# Shaping a minibinder against an acyl carrier protein

The target is an acyl carrier protein from Actinomycetota: MALSQADVLAGIKEIVEEVAGIPAASIELDKNFTEDLEVDSLSMVEVVVACEERFGVKIPDEKVTELATVGDAVNFIVNAAA

The starting binder is a helical miniprotein of 69 residues: SRSTREVLAELRREHRNIARGVLRALGLADDDMDEEELDRLIERASRDPKYHSPIFIAERAFFRRKLAQ

Predicted structure:
């Protein structure tokens, strides 16, 4: 089953809002997790775990440090779930 | 067997100890720093691109180790 970019984005917004308390409306593709959204390291671990469970993907540690923006994460998950 | 929720709860309890260890290894924290100073340093470092990754890696390793037990 293929996931669309829109489905993945919507899921990421829900997860980040739940974990970090950031309003879903603020979470857009061009936002940087650390610099724009201020998601700290602990919250980022929780977000990654939630994304892996929700989308059925595995995100290597070295990949997480490379996914700076929400859009980067969406693209990775869409491709990994394919 | 341990659930992801249980391991994440343990990580949340240990986060400050893990981050402190990383910051000490990097030379940014010392033993006589008070708790408020340490908390502020951990918060800044956890969001700072220079230090975010080492702390994240240590926290992720803790998570994976505990999940495997």

The target site combines a hydrophobic strip (Leu42, Met44, Val45, Val49, Val64) with Ser41 and an acidic rim (Glu38, Asp40, Glu46, Glu52, Glu53, Asp61). The binder's first and third helices cover the strip, while its second reaches the loop before Ser41. All structures and binding outcomes here come from prediction, not measurement.

## Mutant 1

Changing Leu11 to Met, Ser46 to Arg and His52 to Val is predicted to be detrimental to binding. Originally, Leu11 touches target Leu42 and Val45, Ser46 shares a backbone hydrogen bond with target Ser41, and His52 rests against target Asp40, Ser41 and Met44. The mutant has no reliable placement, though short, branched valine plausibly underfills the histidine's space.

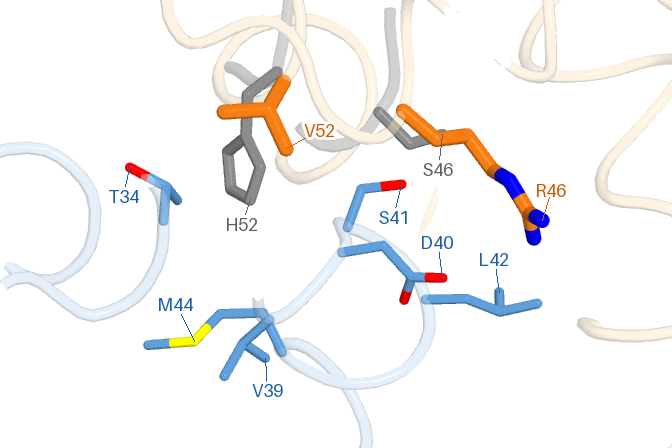
His52 to Val and Ser46 to Arg near target Asp40, Ser41 and Met44, with old side chains gray, new ones orange and target residues blue. Throughout, dashed lines are the polar contacts of just the one model drawn; the text counts only contacts that most of the models share.

## Mutant 2

For Arg12 to Trp, Phe63 to Leu and Arg64 to Val, the computed verdict is strongly detrimental. The arginines formed salt bridges with target Glu46 and Asp61, respectively, and Phe63 covered target Val49. No dependable complex emerges, perhaps because neither arginine replacement can pair with an acid.

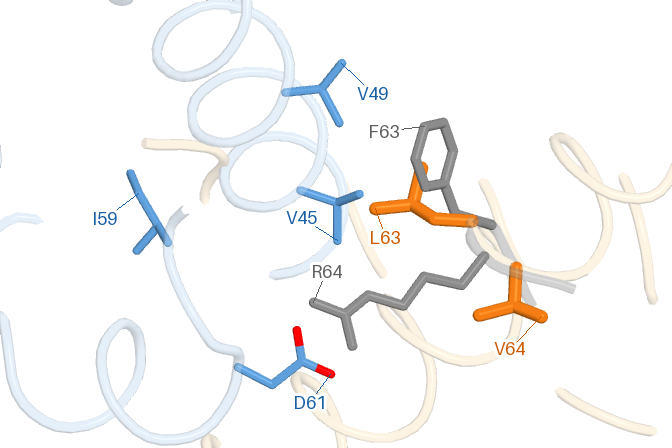
Arg64 to Val and Phe63 to Leu, laid onto the earlier pose, near target Val49 and Asp61.

## Mutant 3

Leu11 to Lys with Phe63 to Ile sends predicted binding far below the current lead. The model cannot place this mutant with confidence. Lysine would bring charge to target Leu42 and Val45, and isoleucine would remove the ring over Val49; either could be costly.

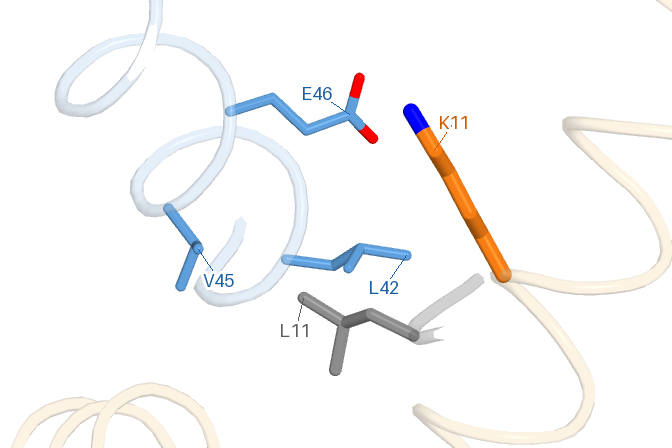
Leu11 to Lys, laid onto the earlier pose, near target Leu42, Val45 and Glu46.

## Mutant 4

Leu11 to Phe, Arg47 to Pro and Phe56 to Tyr are together predicted to be very harmful. Arg47 hydrogen-bonded to the target's Glu38 backbone, which proline cannot do, and Phe56 lay against target Met44, Val45 and Val64, where a hydroxyl may fit poorly. With the docking uncertain, these remain guesses.

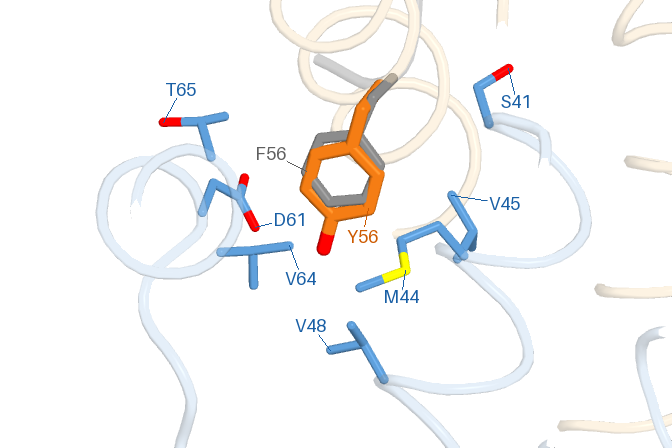
Phe56 to Tyr among target Met44, Val45 and Val64.

## Mutant 5

The modelled verdict on Leu11 to Thr with Arg47 to Tyr is inconsequential, and the lead stays. Threonine only grazes target Leu42 and leaves Val45. Tyrosine still lies along target Glu38 and Asp40, without arginine's hydrogen bond. Neither original side chain appears indispensable.

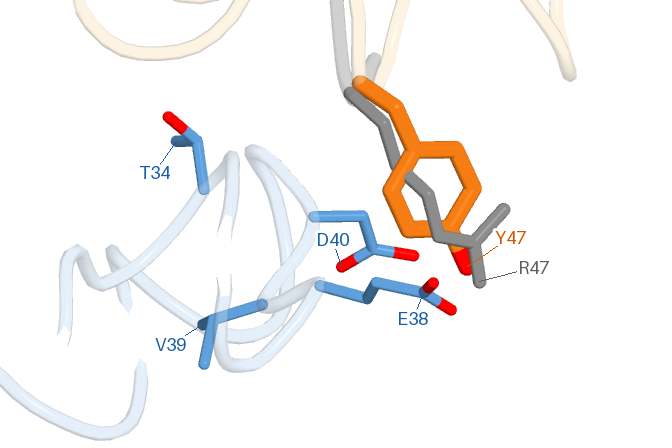
Arg47 to Tyr beside target Glu38 and Asp40.

## Mutant 6

With Leu11 to Ile and Phe56 to Leu, predicted binding falls steeply. No trustworthy pose results. Since position 11 has just tolerated threonine, suspicion falls on Leu56, which may underfill the patch formed by target Met44, Val45 and Val64.

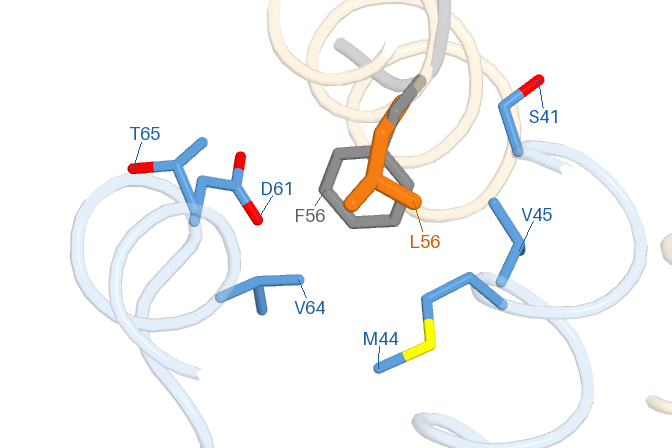
Phe56 to Leu facing target Met44, Val45 and Val64.

## Mutant 7

Ile55 to Leu with Glu59 to Leu is predicted to benefit binding, and becomes the current lead. Position 55 loosens its contact with target Ser41. Leu59 trades glutamate's hydrogen bonds to target Ser41 and the Leu42 backbone for packing against both residues. Shedding negative charge near an acidic target may help, although the changes are not separated.

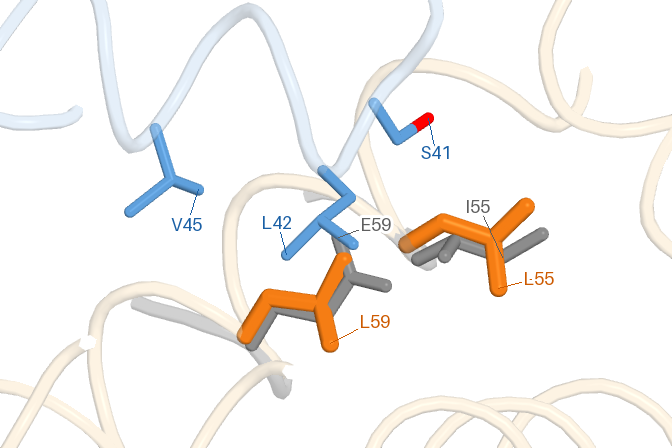
Glu59 to Leu and Ile55 to Leu near target Ser41 and Leu42.

## Mutant 8

For Leu59 to Gln, the computed verdict is beneficial, giving a new lead. Glutamine keeps the packing against target Ser41 and Leu42 and restores hydrogen bonds to Ser41 and the Leu42 backbone. It seems to offer glutamate's bonding without its charge.

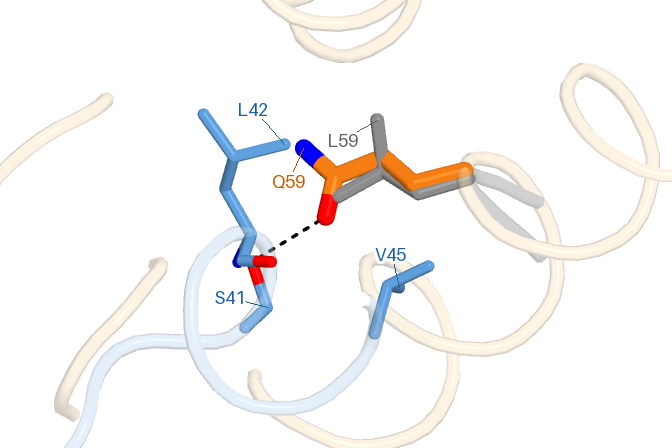
Leu59 to Gln beside target Ser41 and Leu42.

## Mutant 9

Arg60 to Gln with Phe63 to Leu puts predicted binding far below the lead. Arg60 formed salt bridges with target Glu52 and Asp61 and hydrogen-bonded to the Ile59 backbone. Glutamine, shorter and neutral, reaches only Asp61. Leu63 merely brushes target Val45 and Val49, so lost charge pairing and thinner packing may both matter.

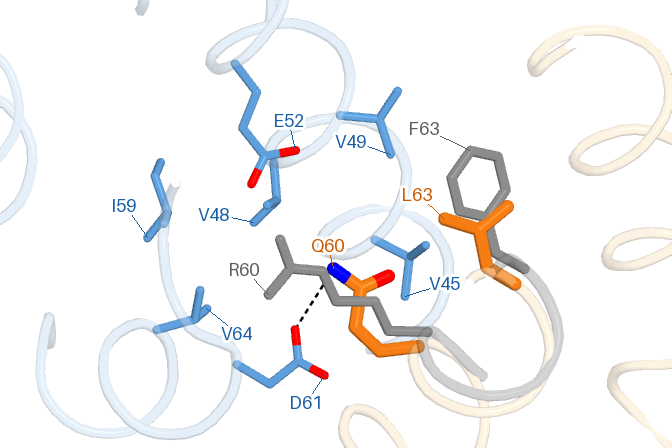
Arg60 to Gln and Phe63 to Leu near target Val49, Glu52, Ile59 and Asp61.

## Mutant 10

Ser53 to Asn is predicted to be detrimental. Both side chains touch target Thr65, so that contact does not explain the result. Neighbouring binder His52 loses its hydrogen bond to the target's Ser41 backbone, which may contribute.

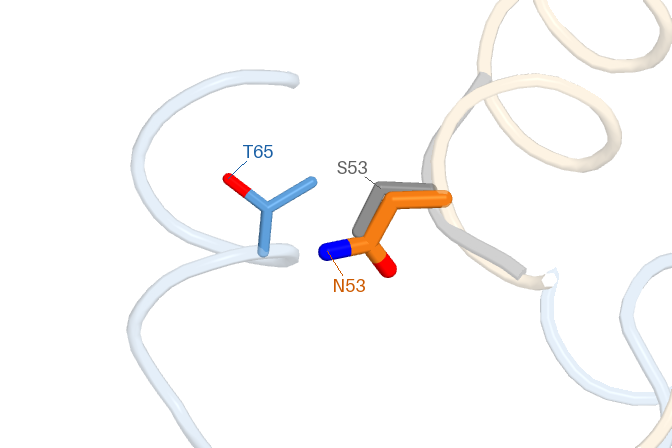
Ser53 to Asn beside target Thr65.

## Mutant 11

The modelled verdict on Leu11 to Val, Ser46 to Asn and Phe63 to Trp is detrimental. Asn46 hydrogen-bonds to target Ser41 and touches Asp40, while Trp63 still covers target Val49. However, Val11 retains only slight contact with target Leu42, and binder Arg47 loses a salt bridge to Asp40. The losses apparently outweigh the gains.

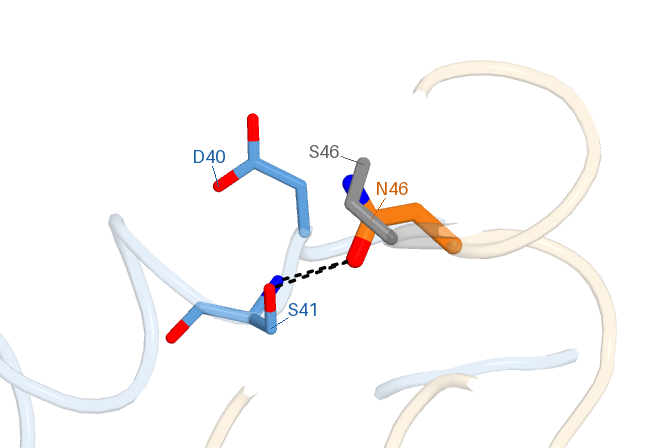
Ser46 to Asn near target Asp40 and Ser41.

## Mutant 12

Thr4 to Arg, His52 to Met and Gln59 to Ala take predicted binding below the lead. Arg4 turns a hydrogen bond with target Glu53 into a salt bridge. Met52 preserves histidine's packing but not its bonds to the target's Val39 and Ser41 backbone. Ala59 abandons target Ser41 and Leu42, a likely cost given mutant 8.

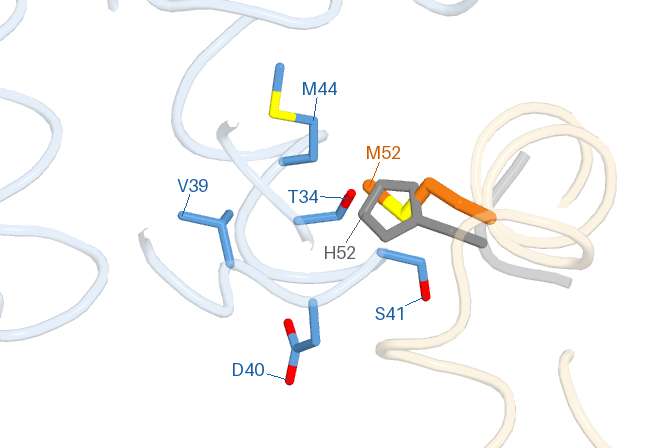
His52 to Met among target Thr34, Val39, Asp40, Ser41 and Met44.

## Mutant 13

Arg40 to Glu, His52 to Phe and Ser53 to Pro are together predicted to be beneficial, and all enter the lead. Binder position 40 has no lasting target contact either way. Phe52 gives up histidine's hydrogen bonds but still lies against target Thr34, Asp40, Ser41 and Met44, and Pro53 still touches target Thr65. A larger nonpolar ring or a stiffer backbone might help, but the contacts do not explain the gain.

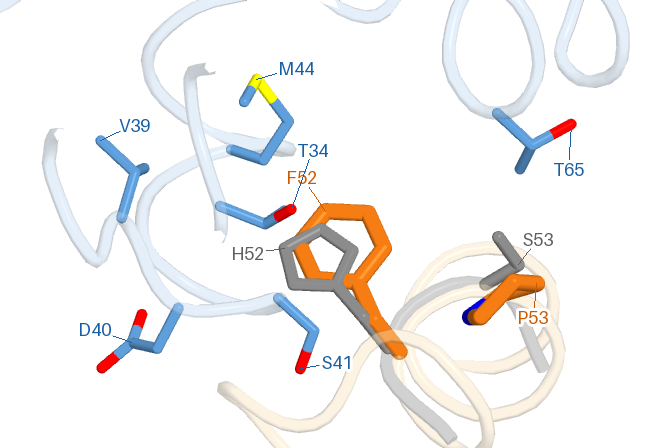
His52 to Phe and Ser53 to Pro near target Thr34, Asp40, Ser41, Met44 and Thr65.

## Mutant 14

For Leu8 to Phe, the computed verdict is neutral, so leucine stays. The ring extends contact from target Val49 to Val45 and Glu46, but binder Thr4 loses its hold on target Glu53. These effects may cancel.

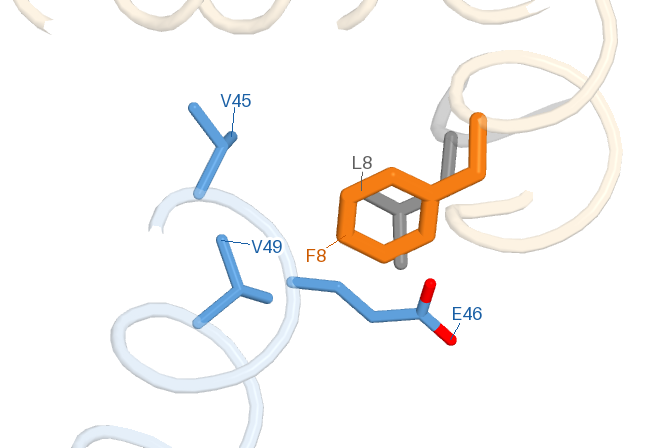
Leu8 to Phe against target Val45, Glu46 and Val49.

## Mutant 15

Leu11 to Val, Phe52 to Tyr and Phe56 to Gln leave predicted binding far below the lead. No convincing complex forms. Valine shortens the side chain facing target Leu42, tyrosine adds a hydroxyl around Asp40 and Met44, and glutamine puts a polar group against Val45, Val48 and Val64. The last looks most suspect.

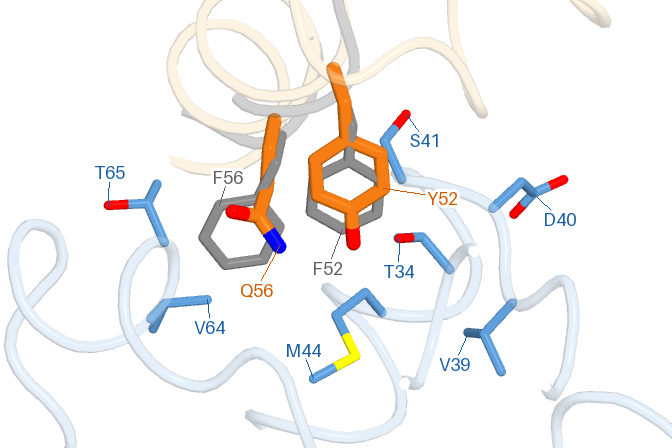
Phe56 to Gln and Phe52 to Tyr near target Asp40, Met44 and Val64.

## Mutant 16

Phe56 to Trp is predicted to be strongly detrimental. Tryptophan keeps target Met44, Val45, Asp61 and Val64, but loses Val48 and reaches Ser41 instead. This lone change suggests a patch fitted to phenylalanine, consistent with the poor results of mutants carrying Tyr, Leu or Gln here.

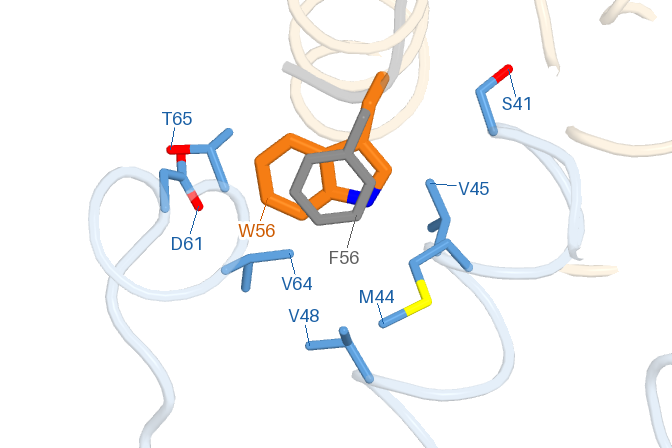
Phe56 to Trp among target Ser41, Met44, Val45, Val48 and Val64.

## The final design

The best design overall is mutant 13: SRSTREVLAELRREHRNIARGVLRALGLADDDMDEEELDELIERASRDPKYFPPLFIAQRAFFRRKLAQ

It carries Arg40 to Glu, His52 to Phe, Ser53 to Pro, Ile55 to Leu and Glu59 to Gln. Its interface is confidently modelled, and its predicted binding is far better than the starting binder's.

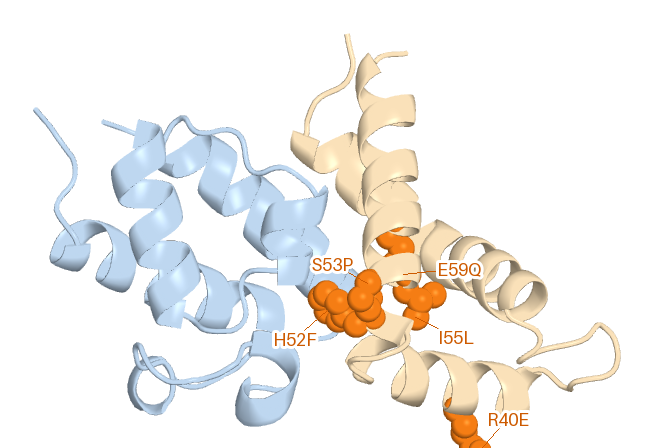
The final complex, with target pale blue, binder pale orange and side chains differing from the start as orange spheres.

## What this target wants

The predictions favor an interface carried by the binder's third helix. Keep Phe56 against target Met44, Val45, Val48 and Val64, and use Gln59 to bond with Ser41 and the Leu42 backbone without adding charge. These positions have the clearest support from single changes.

Combined changes more tentatively favor Phe52 with Pro53, Phe63 over target Val49, and arginines at 12, 60 and 64 pairing with target Glu46, Glu52 and Asp61. Leucines at 8 and 11 cover the remaining strip, though Phe8, and Thr11 with Tyr47, are tolerated.

The models argue against resizing Phe56 or making it polar, placing Asn at 53, and stripping positive charge from the positions facing the acidic rim around target Glu46, Glu52 and Asp61.